Student: The target is an archaeal PemK/MazF family toxin from a type II toxin-antitoxin system: MADEPAFERGHVIWHDGLFKTTARPWFVLSDDGHPFHGEEYLVAGVTTTQRPDAIELSETGWVVGGLPEPSYVSPWFVTTLKHADIDQGIGMVTDDLSATVCETVRTYLS

The starting design is a 71-residue minibinder: SEVEEVLELLERVEKLYPKDKKVKLAASIIRNIIEEQRNGKGIGKKQGVEVFKRQLARAKKALKEYLEAAQ

Modelled complex:
């Protein structure tokens, strides 16, 4: 873990239970512009529940990896995760999908 | 096999791009997918075959693009 490269914007990673005992995927929003990049990341939650305004991680949106069920980014569900708490990388999405996710998060902040 | 072909492509890409962070992260993801399939993690081993095949095809396409960019 400590010798692995930092995760980048557009990666989907696995972390056990932020609010519950069940694990969930998270979408990495931040990049090397984060003051603690490599140690901490801004992330948005991923779920299998389709809700209004959630962003689908479509079949064509994955570059590498993926999730076994149709999955959606909740751009309102943002938190910080420490690198040490990330269990593994699940996949990487296209730059276009990353831009859509990040732009949607930004609209909730301004 | 398809798995062996993907792993061979991955090793070739890693040799061409030993310091590339995107390649390192992609390699970790690809190996995890293959290892999880081999170890049968979770209950959906057989029902995960189509998901695995799609992820493997994705990996193969991505790796071929890295190799093509190096020419």

How does it sit?

Tutor: Every structure and binding outcome here is predicted by computation, not measured. On binder helix 2, Lys21, Lys24 and Leu25 gather around target Pro5, Ile29 and Ile30 rest against target Val64, and Asn32 and Glu36 hydrogen-bond to target Gln88. Helix 3 follows the target stretch from Glu59 to Pro68, using Val51, Arg54, Gln55 and Arg58.

Student: Take the binder mutant I29T/Q55F/R58K. Ile29 covers target Val64 and Gly89 through Met92, Gln55 hydrogen-bonds to target Gly66, and Arg58 salt-bridges to target Glu59. Is it beneficial, detrimental or neutral?

Tutor: Strongly detrimental, by prediction. No reliable binding arrangement emerges, so there are no new contacts to interpret and no single substitution to blame.

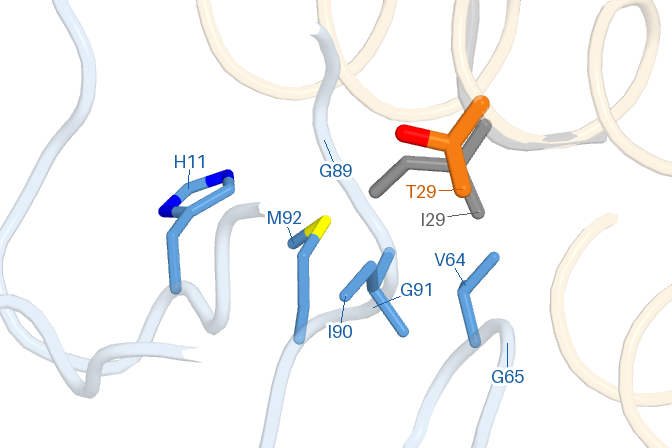
I29T overlaid on the earlier pose near target Val64 and Gly89 through Met92, with the old side chain gray, the new one orange and target residues blue. Dashes in these pictures mark polar contacts in a single prediction; the text goes by what most predictions agree on, which may be fewer bonds.

Student: In K22R/V51A/R58F, the original Lys22 grazes target Met92, Val51 meets target Pro68, and Arg58, besides its salt bridge, hydrogen-bonds to the target backbone at Glu59 and Gly65. Might this bind more poorly?

Tutor: Yes, much poorer binding is expected, and the binder's placement is uncertain. Phenylalanine can supply neither arginine's charge nor its hydrogen bonds, which may contribute.

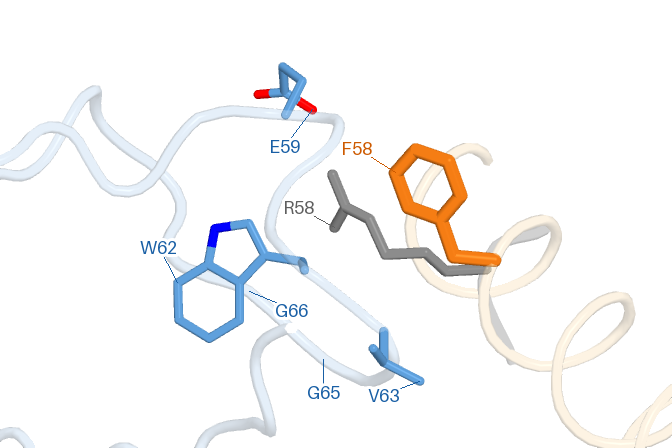
R58F overlaid on the earlier pose near target Glu59, Trp62 and Gly65.

Student: L25S/Q55F/R58K repeats the two helix 3 substitutions facing target Gly66 and Glu59, and replaces Leu25, which touches target Pro5, Phe7 and His11. Is binding unchanged?

Tutor: No, predicted binding falls sharply, with no dependable complex. Serine probably leaves leucine's patch uncovered, though the other substitutions could also be responsible.

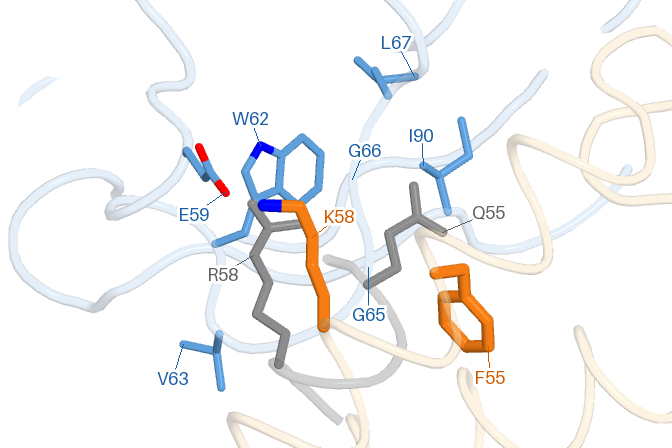
R58K and Q55F near target Glu59, Trp62, Gly65 and Gly66.

Student: K22L/E36L/R58V replaces the residues that graze target Met92, hydrogen-bond to target Gln88 and pair with target Glu59, respectively. Does it compromise binding?

Tutor: Yes, severely in the prediction, which cannot place the binder reliably. Nonpolar side chains at 36 and 58 presumably forfeit the polar bonds made there.

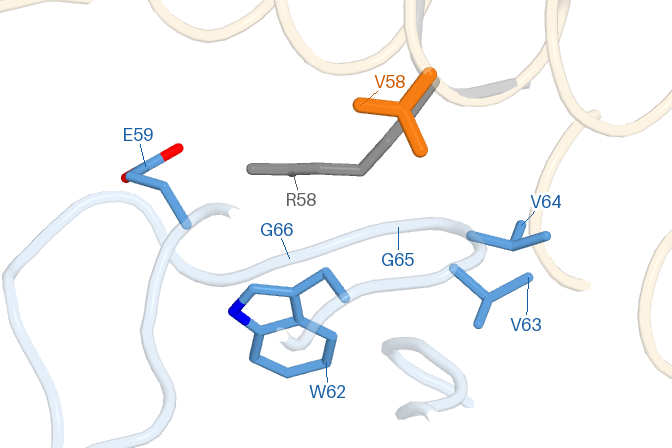
R58V overlaid on the earlier pose near target Glu59 and Trp62 through Gly66.

Student: I29F/R58K changes the isoleucine against target Val64 and the arginine paired with target Glu59. Does it bind more tightly than the start?

Tutor: No, it should bind far less tightly, and no clear pose emerges. Lysine keeps the charge but may not reproduce arginine's spread of hydrogen bonds. Every mutant so far replaces Arg58, which suggests it matters, although none changes it alone.

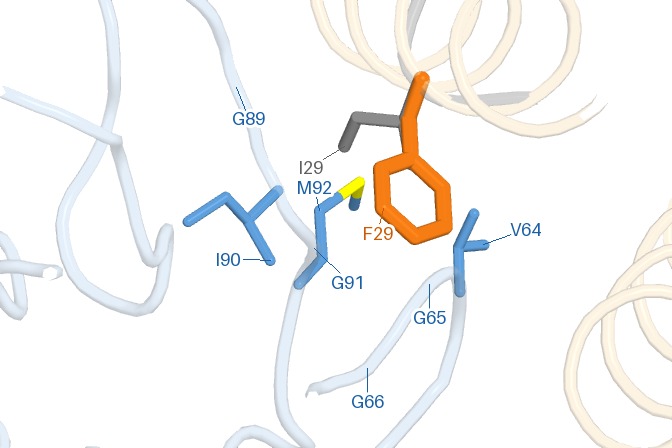
I29F overlaid on the earlier pose near target Val64 and Gly89 through Met92.

Student: Lys21 leans on target Pro5, while Gln47, in a binder loop, has no lasting contact. Is K21S/Q47M beneficial, detrimental or neutral?

Tutor: Beneficial, as modelled, and it becomes the best design so far. Ser21 hydrogen-bonds to target Glu8, Met47 finds no steady partner, and binder Lys45 gains a salt bridge to target Glu69. These polar contacts may explain the gain. Both substitutions carry forward.

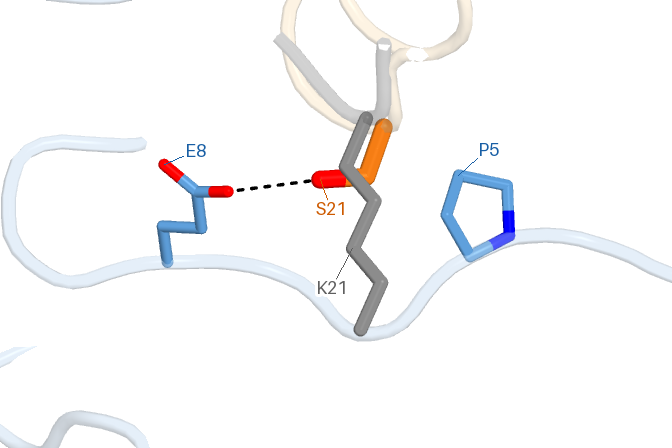
K21S beside target Pro5 and Glu8.

Student: In that design, Lys22 touches target Met92, Lys45 pairs with target Glu69, and Val51 meets target Pro68. Might K22M/K45N/V51I bind more poorly?

Tutor: Yes, far poorer binding is expected. Met22 lies against target Glu8 and His11, and Ile51 stays on target Pro68, but Asn45 disengages. Binder Ser21 also loses its hydrogen bond, and Ile29 and Gln55 lose some packing. Removing the salt bridge plausibly accounts for part of the drop.

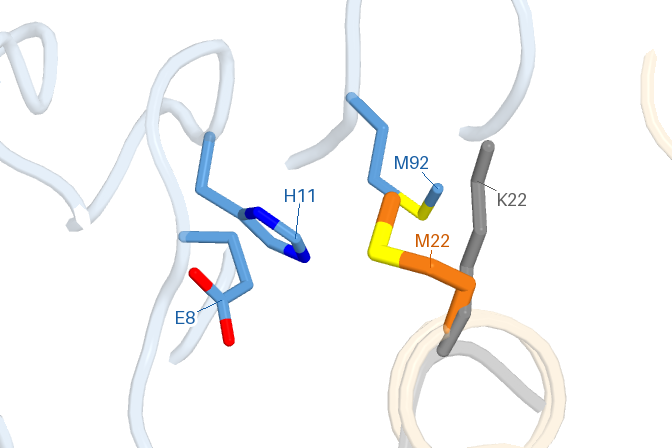
K22M beside target Glu8, His11 and Met92.

Student: Glu36 hydrogen-bonds to target Gln88, loop residue Ile43 touches target Trp14, Gln88 and Ile90, and Ala62 on helix 3 skims target Val63 and Val64. Does E36N/I43V/A62V leave binding unchanged?

Tutor: No, predicted binding goes up, making this the best design so far, with all three substitutions kept. Asn36 retains the hydrogen bond, Val43 fits against target Trp14, Pro68 and Ile90, and Val62 reaches target Val64. Binder Asn32 gains packing against target Gln88 and a hydrogen bond to the backbone of target Gly89. A closer fit may outweigh the contacts lost, including binder Ser21's hydrogen bond and Val51's packing, but no substitution can be credited alone.

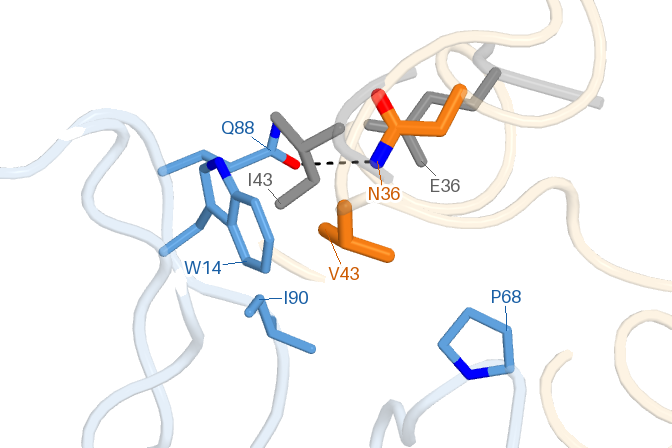
I43V and E36N near target Trp14, Pro68, Gln88 and Ile90.

Student: Ile29 now covers target Val64 and Gly89 through Gly91, while Val51 only brushes target Leu67 and Pro68. Does I29L/V51A compromise binding?

Tutor: Yes, modelled binding weakens. Leu29 keeps those partners and adds target Met92, but Ala51 has no stable contact, and binder Ile30 leaves target Val64. Leucine's different branching may disturb the neighboring packing.

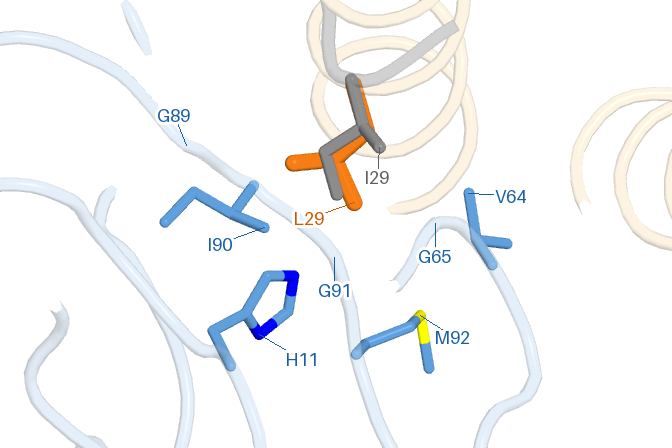
I29L near target Val64 and Gly89 through Met92.

Student: Ile30 rests on target Val64, Asn36 bonds to target Gln88, and Met47 grazes target Pro68. Does I30F/N36H/M47F bind more tightly than the best design so far?

Tutor: No, much less tightly by prediction, with no trustworthy pose. Three new rings may be hard to accommodate, but there are no contacts to confirm that.

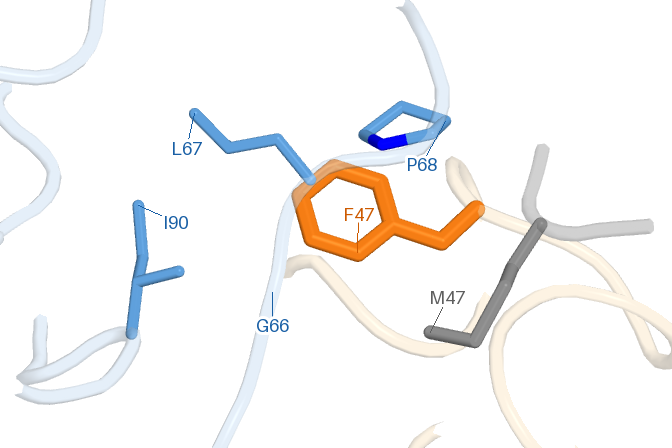
M47F near target Gly66, Leu67, Pro68 and Ile90.

Student: I29F/N32T changes the isoleucine on target Val64 and the asparagine that touches target Gln88 and bonds to target Gly89. Which label fits: beneficial, detrimental or neutral?

Tutor: Detrimental, in the prediction. Phe29 extends to target Phe7, His11 and Met92, but both it and binder Val43 lose target Ile90. Thr32 still touches target Gln88 but lacks the backbone hydrogen bond. The ring's wider reach apparently does not repay those losses.

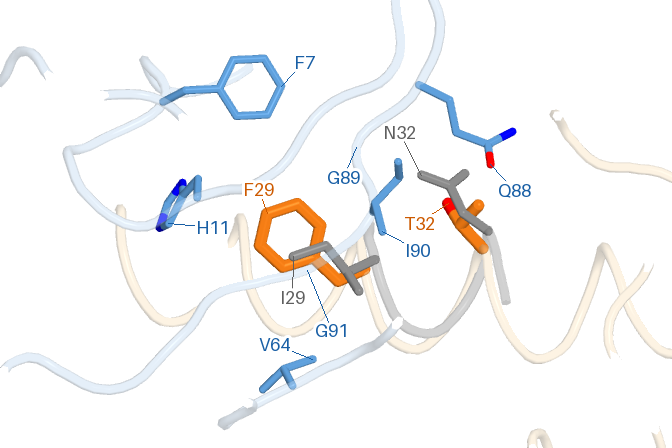
I29F and N32T near target Phe7, His11, Val64, Gln88 and Gly89.

Student: Lys22 currently has no steady partner, and Gln55 lies over target Gly65 and Gly66. Might K22R/Q55N bind more poorly?

Tutor: No, predicted binding is similar, and the mutant is not carried forward. Arg22 stays free, while the shorter Asn55 touches only target Gly65. Reaching target Gly66 seems dispensable here.

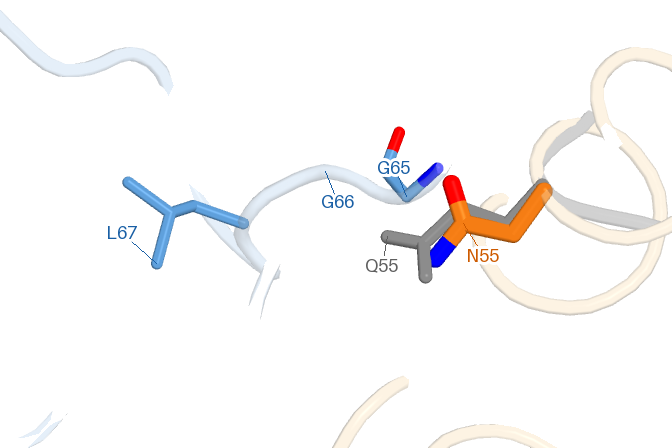
Q55N beside target Gly65, Gly66 and Leu67.

Student: Leu25 covers target Pro5, Ala6, Phe7 and His11, Ile29 meets target Val64 and Ile90, and Gln55 lies on the target's glycine pair. Does L25A/I29Q/Q55E leave binding unchanged?

Tutor: No, computed binding drops steeply. Gln29 and Glu55 hydrogen-bond to the target backbone at Gly89 and Gly66, respectively, but Ala25 hardly reaches its patch, and binder Lys24 and Asn32 lose their contacts. New polar bonds apparently cannot replace the lost helix 2 packing.

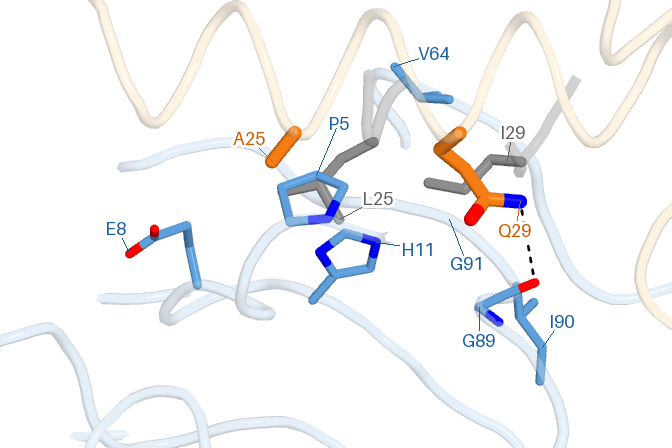
I29Q and L25A near target Pro5, His11, Val64 and Gly89.

Student: K22R/I30Q/V43T replaces the free Lys22, Ile30 on target Val64, and Val43 against target Trp14, Pro68 and Ile90. Does it compromise binding?

Tutor: Yes, a large loss is predicted, and the pose is unresolved. K22R appeared tolerated earlier, so suspicion falls on putting polar groups at two hydrophobic contacts. Threonine has valine's shape, but burying its hydroxyl without a partner is costly.

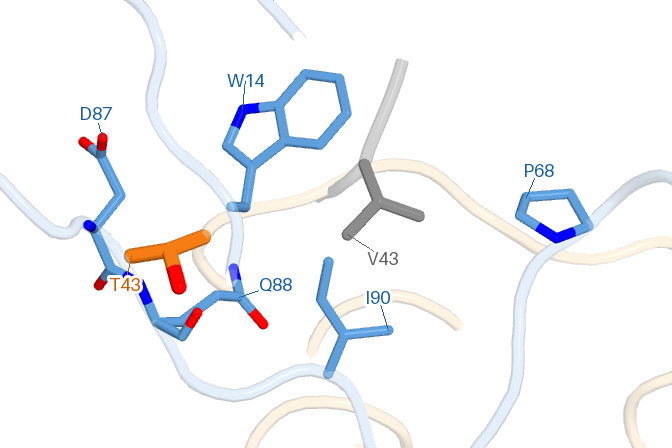
V43T overlaid on the earlier pose near target Trp14, Pro68 and Ile90.

Student: Asn36 bonds to target Gln88, Val43 sits by target Trp14, and Gln55 covers target Gly65 and Gly66. Does N36Y/V43A/Q55K bind more tightly?

Tutor: No, far weaker binding is expected, with no convincing placement. Alanine may underfill the hydrophobic patch and tyrosine may crowd target Gln88, but the effects cannot be separated.

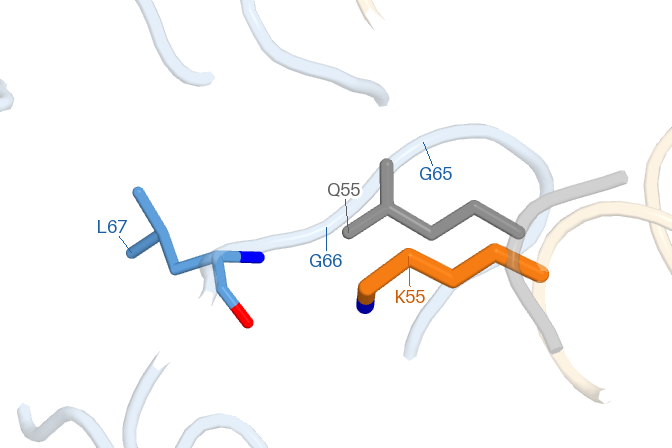
Q55K near target Gly65, Gly66 and Leu67.

Student: Leu25 and Val43 occupy the patches around target Phe7 and Trp14, and Arg54 salt-bridges to target Glu59. Is L25E/V43K/R54I beneficial, detrimental or neutral?

Tutor: Heavily detrimental, as computed, leaving no well-defined complex. It puts charges at two largely nonpolar contacts and removes a salt bridge partner, any of which could hurt.

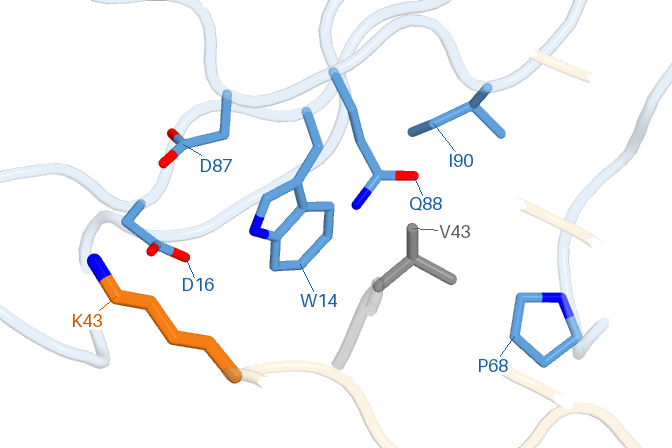
V43K overlaid on the earlier pose near target Trp14, Asp16, Pro68 and Ile90.

Student: K22R/I33T changes the unengaged Lys22 and Ile33, which rests on target Gly65 from helix 2. Might it bind more poorly?

Tutor: No, binding is expected to be about the same, so the best design so far stands. Arg22 brushes target Glu8, Thr33 only skims target Gly65, and binder Ser21 picks up target Pro5. Close packing at 33 seems not to be essential.

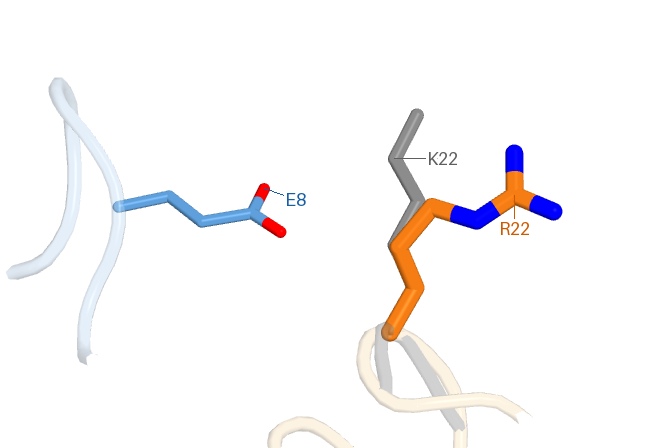
K22R beside target Glu8.

Student: Lys24 touches target Pro5, Leu25 covers target Pro5 through Phe7 and His11, and Val51 brushes target Pro68. Does K24Y/L25F/V51L leave binding unchanged?

Tutor: No, predicted binding goes far down. Leu51 settles on target Pro68, but Tyr24 finds no lasting contact, Phe25 keeps only target Phe7 and His11, and binder Asn32 loses its packing and hydrogen bond. The two rings may shift helix 2 out of its seat.

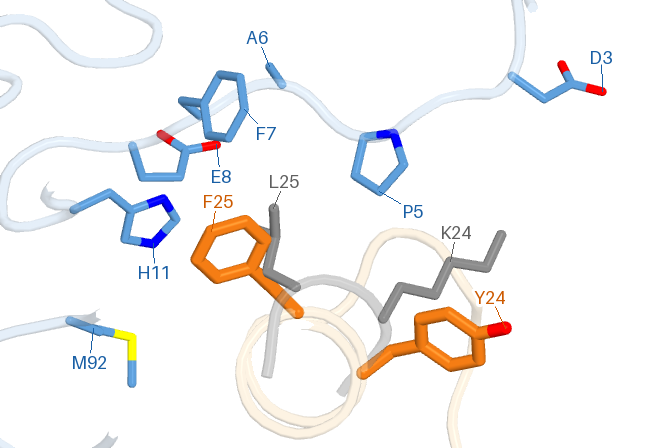
L25F and K24Y near target Pro5, Ala6, Phe7 and His11.

Student: Ile30 meets target Val64, and Lys45 lies against target Pro68 and salt-bridges to target Glu69. Does I30F/K45Q compromise binding?

Tutor: Yes, it is predicted to. Gln45 touches the same residues without the salt bridge, and Phe30 keeps target Val64 while binder Val62 loses it. The missing charge and crowding by the ring are both plausible causes.

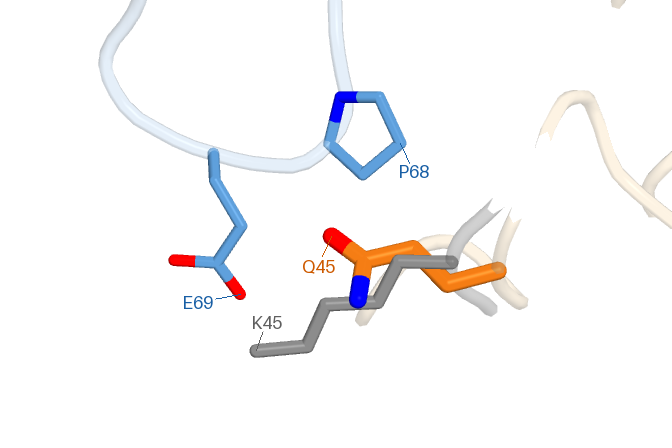
K45Q beside target Pro68 and Glu69.

Student: Which design is best overall?

Tutor: The one carrying K21S/E36N/I43V/Q47M/A62V. It is predicted to bind far better than the start, with a confidently modelled interface. Its sequence is: SEVEEVLELLERVEKLYPKDSKVKLAASIIRNIIENQRNGKGVGKKMGVEVFKRQLARAKKVLKEYLEAAQ

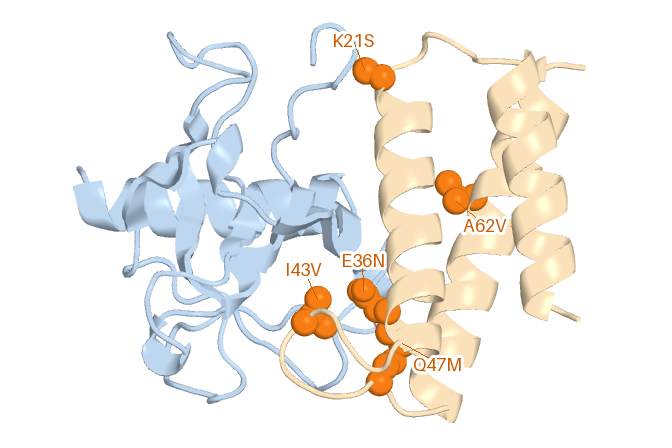
The whole final complex, with the target pale blue, the binder pale orange and side chains that differ from the start as orange spheres.

Student: What does this target want from a binder?

Tutor: The predictions favor medium-sized aliphatic side chains on its nonpolar patches: Leu25 on target Pro5, Phe7 and His11; Ile29, Ile30 and Val62 around target Val64; and Val43 against target Trp14, Pro68 and Ile90.

Around these, they favor short amides, Asn32 and Asn36, by target Gln88 and Gly89, and positive residues facing the target's glutamates: Lys45 for target Glu69, and Arg54 and Arg58 for target Glu59. Arg58 also hydrogen-bonds to the target backbone. There appears to be room for arginine at binder position 22, threonine at 33 and asparagine at 55.

Because the substitutions come in groups, rules for single positions remain inferences. With that caution, the predictions argue against replacing binder Arg58, removing the charge at 45, putting aromatic rings at 24, 25, 29, 30 or 36, and swapping the aliphatic residues at 25, 29, 30 or 43 for polar ones, or those at 25 or 43 for alanine.